A binder at this site had to cover exposed leucine, isoleucine and methionine side chains while satisfying the charged groups and loop backbone around them. The target was the ATP-dependent Clp protease proteolytic subunit from Coriobacteriales. All structures and binding effects described here were predicted by computation, and none was measured.

Target sequence: MDTNHSPIISPLTMRESARGITLTSIYDEMLARRELSVMGNIETPMAHDLCQQIRLLDATDPSRPITIFVASAGGSVRSGLAIYDAMRLASCPIRTVCLEFAASMGAVIFMGGDDCRMAPHAELMIHDPLIPQGAGGSALALQETSRRLMQTRKTLTQILSDRSGLTPKRIQSLTAKDTYLSAERAVELGFAHEILSTTKEVAHV

Starting minibinder: MTDAEVFEKLKATFFRLKAAQRVKDYWGGLLAKTPPGSPDYPELARRLEAAKQEFYAAKDAFFPVAEEFFERQS

Backbone model:
Amino acid sequence: MDTNHSPIISPLTMRESARGITLTSIYDEMLARRELSVMGNIETPMAHDLCQQIRLLDATDPSRPITIFVASAGGSVRSGLAIYDAMRLASCPIRTVCLEFAASMGAVIFMGGDDCRMAPHAELMIHDPLIPQGAGGSALALQETSRRLMQTRKTLTQILSDRSGLTPKRIQSLTAKDTYLSAERAVELGFAHEILSTTKEVAHV
Amino acid sequence: MTDAEVFEKLKATFFRLKAAQRVKDYWGGLLAKTPPGSPDYPELARRLEAAKQEFYAAKDAFFPVAEEFFERQS
Repeated sequence: MDTNHSPIISPLTMRESARGITLTSIYDEMLARRELSVMGNIETPMAHDLCQQIRLLDATDPSRPITIFVASAGGSVRSGLAIYDAMRLASCPIRTVCLEFAASMGAVIFMGGDDCRMAPHAELMIHDPLIPQGAGGSALALQETSRRLMQTRKTLTQILSDRSGLTPKRIQSLTAKDTYLSAERAVELGFAHEILSTTKEVAHV
Repeated sequence: MTDAEVFEKLKATFFRLKAAQRVKDYWGGLLAKTPPGSPDYPELARRLEAAKQEFYAAKDAFFPVAEEFFERQS
């Protein structure tokens, strides 16, 4: 009974030239167009690859935008913040696009764009960080876990506040529960900038 | 409150939060594996919703206490 690791299988495309047929992954074709994806669970291998791709594209042409498609329910805070920081440190403009769903750290990454766009039926979800699995029960472990949870909440609250323009208190009120935001509500609150209005506007080359 | 009283409250609210999160994750996991047409689905959904409400209440109790406890240590 085999389990796949992270999704590493890419569709192949065919490219024909005078030298014959070359097979490339669709993700390699998208990379050539400066189009990246945050898809599925956010974890260290994904974050490492995305950070390197952002750095490469930014160094290659710091004036052309990078487009990042986000379809993630979240994952590791540390990994998500690494991606977010890479986006914020890039010289080139960053466009993020949520076509389906961006939740938790996925929503944070989505909001890291300079230009954040949502499909009309896409949704964001924001909430407070969770206690890590396996957190210990000793007095020292309890204090350390509590300290880290408070610090993480403060960090994420400030990011959401900075990106939306809402106060940290207003953000904390929203993240106290799992808060689902339609594309329209996300724009009203400042979490997104634009709703894609026609089929021709998605990921234009 | 004394420093000792704040620490006891931190412990109590932390364990409440940890327990509430585990219960929420348990019912969430079961519901995710259950087809929506299953006879079990409505009861699992009710249990998950109740677990979420306790989880939110536990967060509301925990974070102010944690903030006060660590402010006193500065």

The binder had 74 residues, so every residue numbered above 100 belongs to the target. Its first helix lay against L130, I131 and L142. Its second followed the target helix from Q143 to R153 and reached D128, A176 and K177. Each round was compared with the parent, the best design up to that point.

Round 1 combined Q21F and F70Q. Q21 had touched L130 and I131 and hydrogen-bonded to the I131 backbone, while F70 had covered Q143, S146, R147 and M150. Predicted affinity hardly moved, and the starting design remained the parent. F21 lay against I131 and P132 without the hydrogen bond, and Q70 reached only M150. New nonpolar contact may have offset these losses.

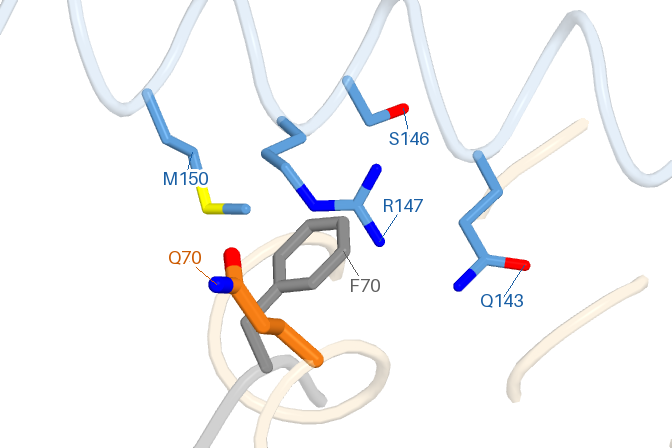
F70Q beside Q143, S146, R147 and M150, with the old side chain gray, the new one orange and target residues blue. Throughout, dashed lines are the polar contacts of just the one model drawn; the discussion ignores those that don't recur across predictions.

Round 2 tried F14T, K59F and F62Y. F14 had rested on I131, L142 and T145, and F62 on S146 and L149. K59 had formed a salt bridge with D128 and bonded to the backbone of T175 and A176. The variant ranked far lower. It could not be placed reliably on the target, so the cause was uncertain, though removing a ring and a salt bridge together probably contributed.

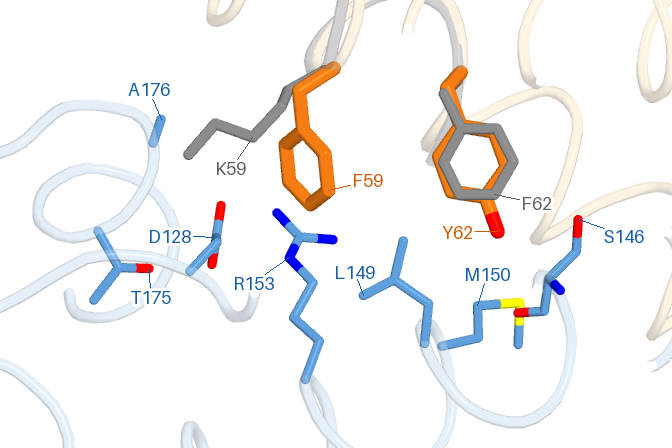
K59F and F62Y, overlaid on the parent's pose, near D128, S146, L149 and A176.

In round 3, L10V shortened a side chain that met L142, and F63M replaced a ring spanning L149, M150 and R153. Predicted affinity fell steeply. V10 only grazed S146, and M63 kept M150 and R153 but lost L149. Both substitutions withdrew contact from a target leucine, so either could have been responsible.

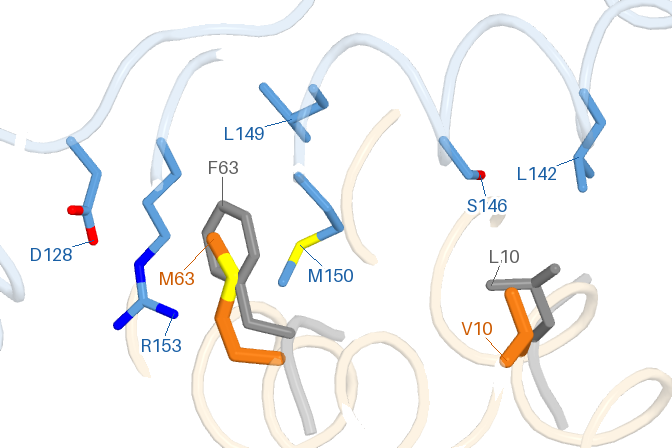
F63M and L10V among L142, S146, L149, M150 and R153.

Round 4 paired K24R, at a position without steady target contact, with K59Q, which replaced the lysine bridging to D128. This design was predicted to bind more tightly and became the parent. R24 brushed L130, and Q59 kept only the hydrogen bond to the A176 backbone. The contacts did not explain the gain, although a neutral amide may have cost less to remove from water than a charged lysine.

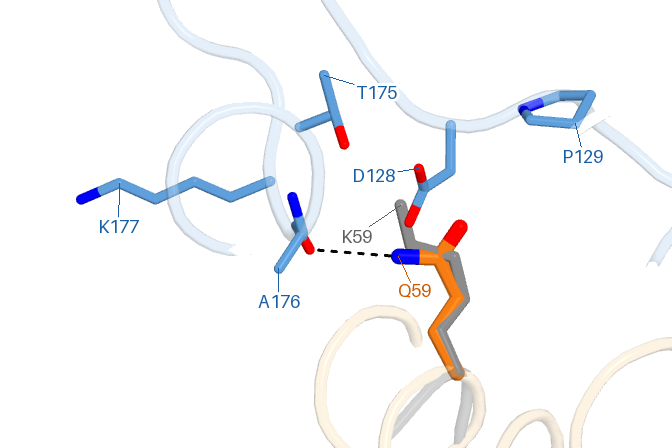
K59Q beside D128, T175, A176 and K177.

Round 5 introduced Q21I and F63A. Q21 had bonded to the I131 backbone, and F63 in this parent had contacted D128, L149, M150 and R153. The pair was predicted to diminish binding greatly, and no dependable pose emerged. Losing the large ring was a plausible cause, since round 1 had tolerated loss of the Q21 bond, but the branched isoleucine could also have interfered.

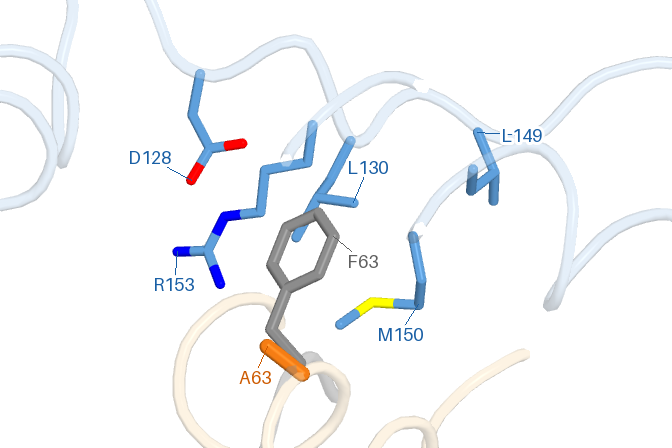
F63A with D128, L149, M150 and R153.

F7M and F62W followed in round 6. F7 had lightly touched A139 and Q143, and F62 had sat against S146 and L149. The modelled interface deteriorated sharply. M7 met Q143, while W62 added M150 and a hydrogen bond to S146, but neighboring F63 lost L149. The bulkier indole may have crowded that neighbor out of position.

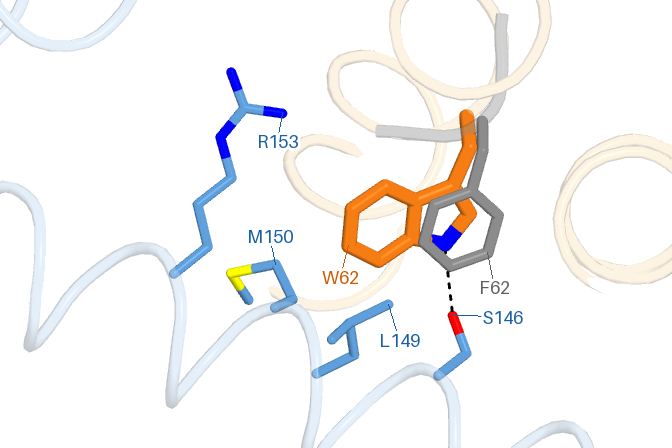
F62W against S146, L149, M150 and R153.

Round 7 exchanged two phenylalanines for histidines through F55H and F69H. The old rings had leaned on L130 and Q143, respectively. Predicted affinity rose, and both substitutions were carried forward. H55 only skimmed L130, H69 hydrogen-bonded to Q143, and R24 gained a salt bridge with D178. A polar ring probably suited the Q143 amide, though the new salt bridge could have mattered as much.

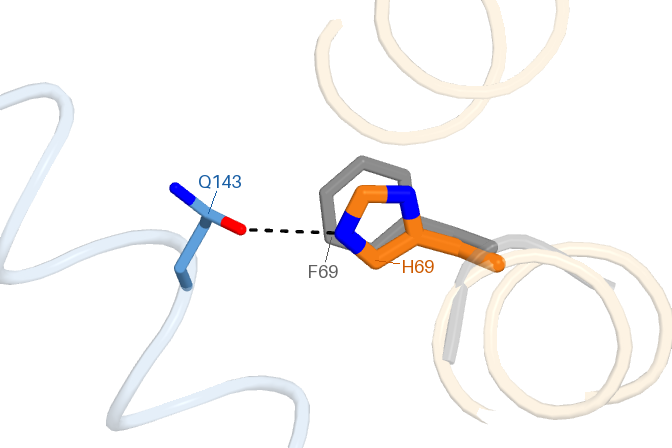
F69H next to Q143.

Round 8 brought K11Y and L17F to the first helix, where K11 had touched L142 and L17 had touched I131. The design was predicted to bind more weakly. Both rings kept those partners without adding any. Elsewhere, R24 lost its bridge to D178, A66 left M150, and Q73 lost a hydrogen bond to Q143, suggesting that the extra bulk disturbed the wider fit.

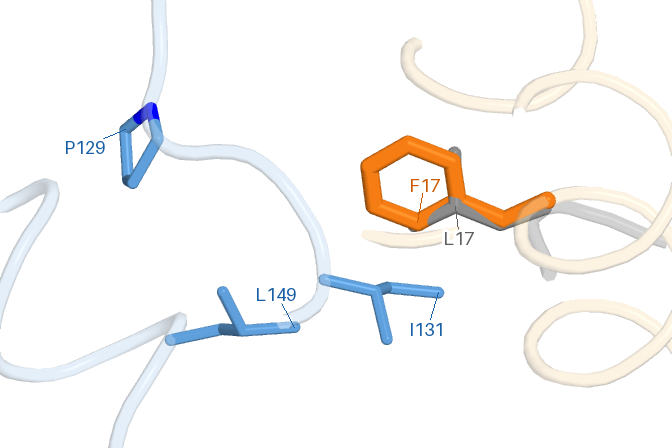
L17F near P129, I131 and L149.

Round 9 tested F7N and F14L. F7 had rested against Q143, and F14 had spanned I131, L142 and T145. Predicted affinity fell. N7 hydrogen-bonded to Q143, but L14 did not reach I131, and both L10 and K11 lost L142. The smaller side chains seemed to loosen the first helix's hold on this nonpolar patch.

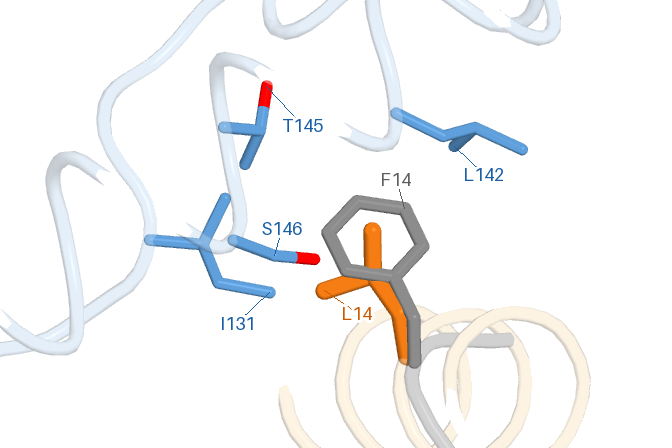
F14L among I131, L142, T145 and S146.

Round 10 combined L10P, D60N and F63Y. L10 had contacted L142 and S146, D60 had grazed A176, and F63 had occupied the patch formed by D128, L149, M150 and R153. The result ranked far below the parent. N60 still grazed A176 and Y63 added a bond to the P129 backbone, but P10 made no steady contact, the pose shifted, and R24, Q59 and H69 lost their polar links. Proline, lacking a backbone NH, probably distorted the first helix.

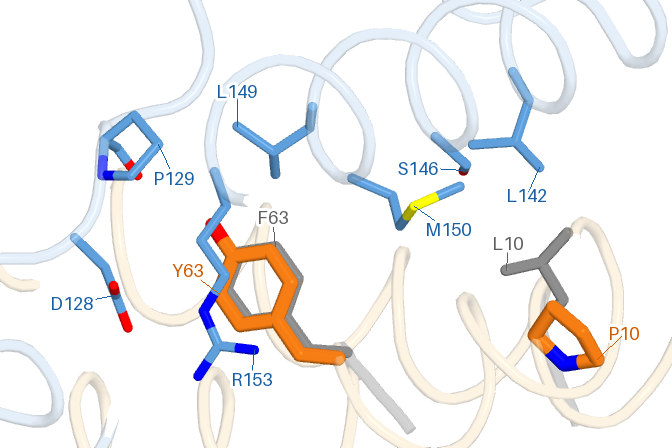
F63Y and L10P with D128, P129, L142, S146 and L149.

In round 11, H55Y replaced a residue at the fringe of L130, and Q73N shortened one that hydrogen-bonded to Q143. The modelled interface deteriorated. Y55 made fuller contact with L130, but N73 had no steady partner and the R24 bridge to D178 disappeared. That bridge had also been absent with F55, so a larger ring here may have hindered it, while asparagine was probably too short to reach Q143.

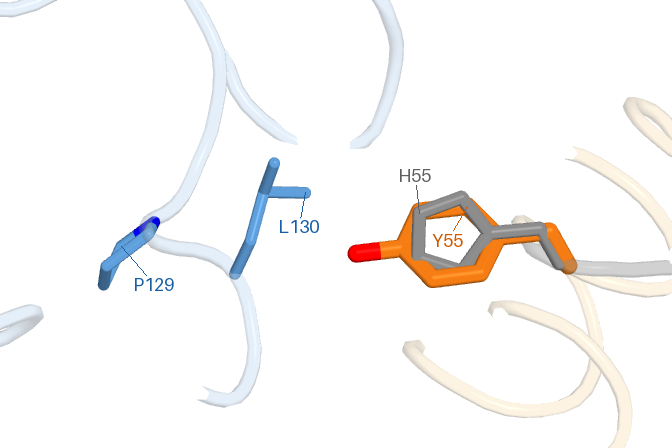
H55Y beside P129 and L130.

Round 12 made the substitutions Y56Q, F63Y and Q73A. Y56 had lain along K177 and bonded to the D178 backbone, F63 had filled its patch around L149, and Q73 had bonded to Q143. Weaker binding was predicted. Q56 kept K177 and bonded to the A176 backbone, which Q59 released. Y63 bonded to the P129 backbone but lost L149, A73 made no steady contact, and H69 lost its bond. The new hydrogen bonds apparently did not repay these losses.

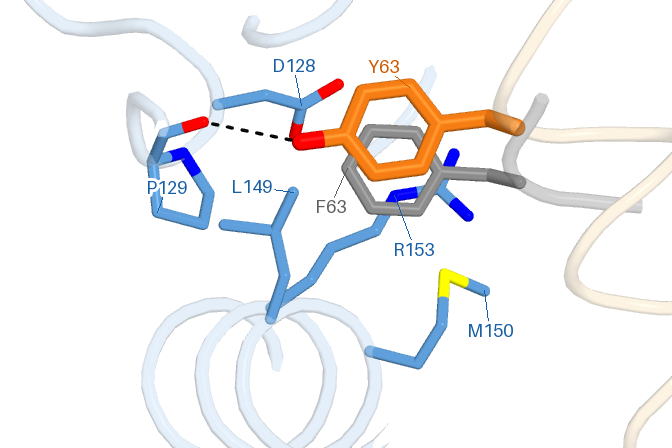
F63Y among D128, P129, L149, M150 and R153.

L10E and E67S came together in round 13. L10 had touched L142 and S146, and E67 had touched M150 and K154. Predicted affinity fell by a wide margin. E10 hydrogen-bonded to S146 but left L142, S67 scarcely reached M150, and the polar links from R24 and H69 were lost. Partly burying a carboxylate beside a leucine was likely costly.

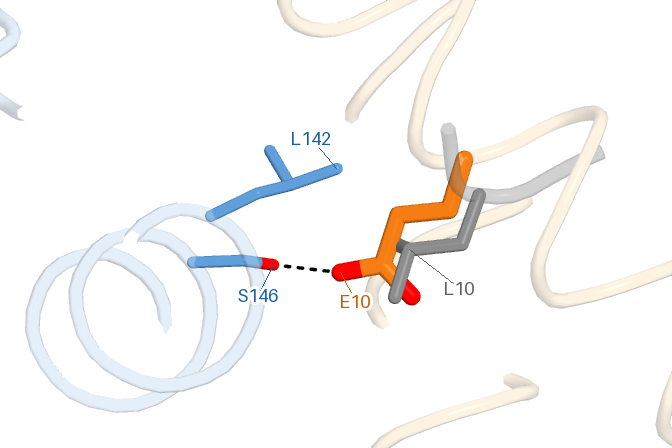
L10E near L142 and S146.

Round 14 tried K18L and F70E. K18 had touched I131 and bonded to the A135 backbone, while F70 had stretched across Q143, S146, R147 and M150. The variant ranked about level with the parent, which was retained. L18 kept only I131, E70 kept only M150, and H69 and Q73 lost their bonds to Q143. The contacts did not explain why these losses cost so little.

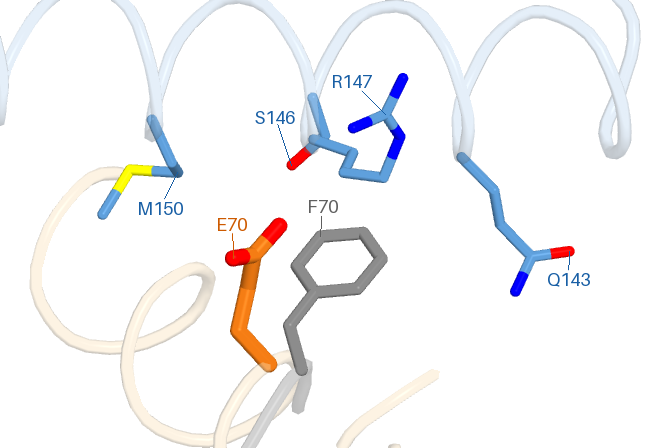
F70E alongside Q143, S146, R147 and M150.

Round 15 introduced L10M, D25F and L30K. L10 had met L142 and S146, whereas D25 and L30 had made no lasting target contact. Together the substitutions were predicted to boost binding, and this design became the parent. M10 touched only S146, and F25 and K30 stayed off the target. The contacts offered no clear reason, and an effect on the binder's own fold was possible.

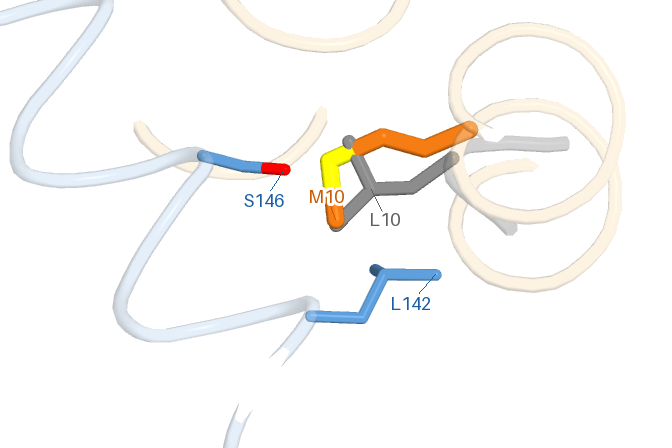
L10M beside L142 and S146.

Round 16 joined the reversion M10L to Q21M. M10 had touched S146, and Q21 had contacted L130 and I131 while bonding to the I131 backbone. The design ranked lower. L10 regained L142, and M21 kept both neighbors but lost the hydrogen bond. That loss may have mattered, with F21 in round 1 perhaps compensating through P132, but the reversion could equally have contributed.

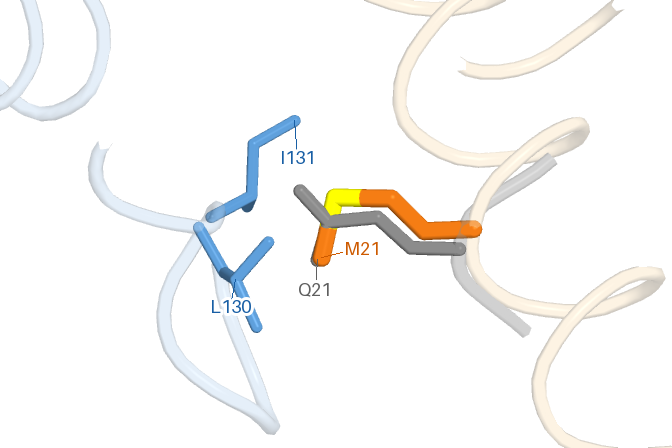
Q21M against L130 and I131.

Round 17 combined L17R, Q21R and Q73T. L17 and Q21 had both engaged I131, and Q73 had by then only brushed Q143 and R147. Binding was predicted to be much weaker. R17 bonded to Q133 and the I131 backbone, R21 moved to P132 and Q133, and T73 had no steady partner. F14 lost I131, while K18 and Y56 lost their bonds to the target backbone. Two long cations probably fitted poorly around this largely nonpolar loop.

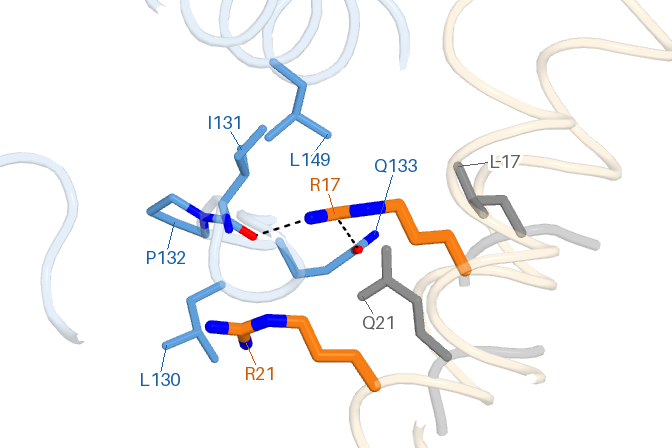
Q21R and L17R near L130, I131, P132 and Q133.

Round 18 tested F63W and F70E. F63 had contacted D128, L149, M150 and R153, and F70 had covered Q143, S146, R147 and M150. Predicted affinity fell. W63 kept its partners and added a hydrogen bond to D128, but E70 only grazed R147 and H69 lost its bond to Q143. Since F70E had been tolerated in round 14, tryptophan's bulk was the likelier cause, although the parent and accompanying substitution differed.

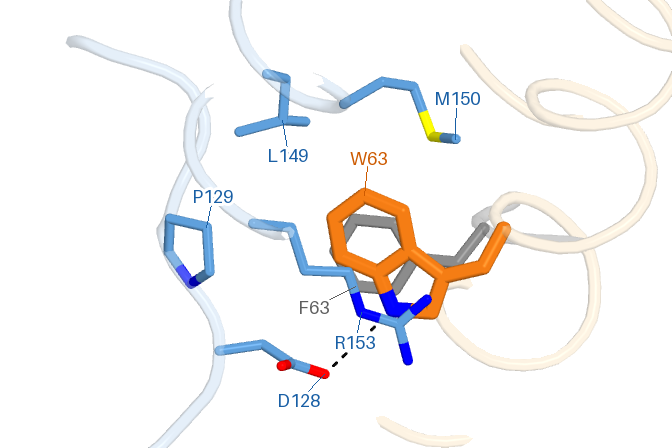
F63W among D128, L149, M150 and R153.

The best design was the one from round 15, which ranked far higher than the start and had a confidently predicted interface. It carried L10M, K24R, D25F, L30K, F55H, K59Q and F69H.

Final sequence: MTDAEVFEKMKATFFRLKAAQRVRFYWGGKLAKTPPGSPDYPELARRLEAAKQEHYAAQDAFFPVAEEHFERQS

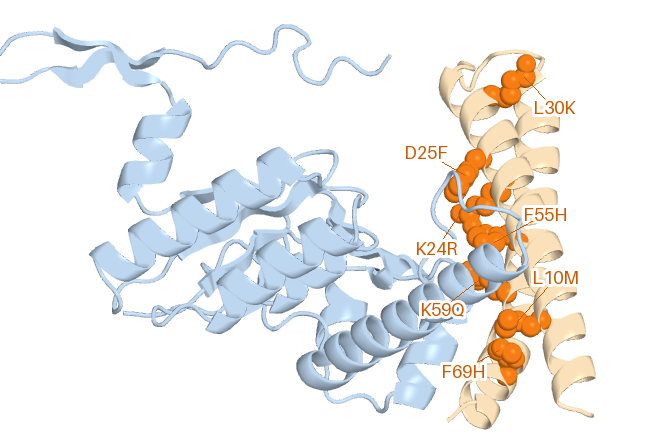
The final complex, with the target pale blue, the binder pale orange and side chains changed from the start as orange spheres.

The predictions favored a closely fitted nonpolar center: F14 against I131, L142 and T145, L17 against I131, F62 against S146 and L149, and F63 across L149, M150 and R153. Position 10 appeared to suit methionine or leucine. Around that center they favored polar partners, with Q21 at the I131 backbone, Q59 at the A176 backbone, R24 and Y56 at D178, H69 at Q143, and a compact histidine at position 55. K18 and F70 could be replaced together with little predicted change.

The predictions disfavored smaller or larger replacements for the central phenylalanines, even those that added hydrogen bonds. They also went against designs with valine, proline or glutamate at position 10, or with paired arginines beside I131. Because every round changed several residues, these preferences remained inferences, and the most consistent was for phenylalanine at position 63.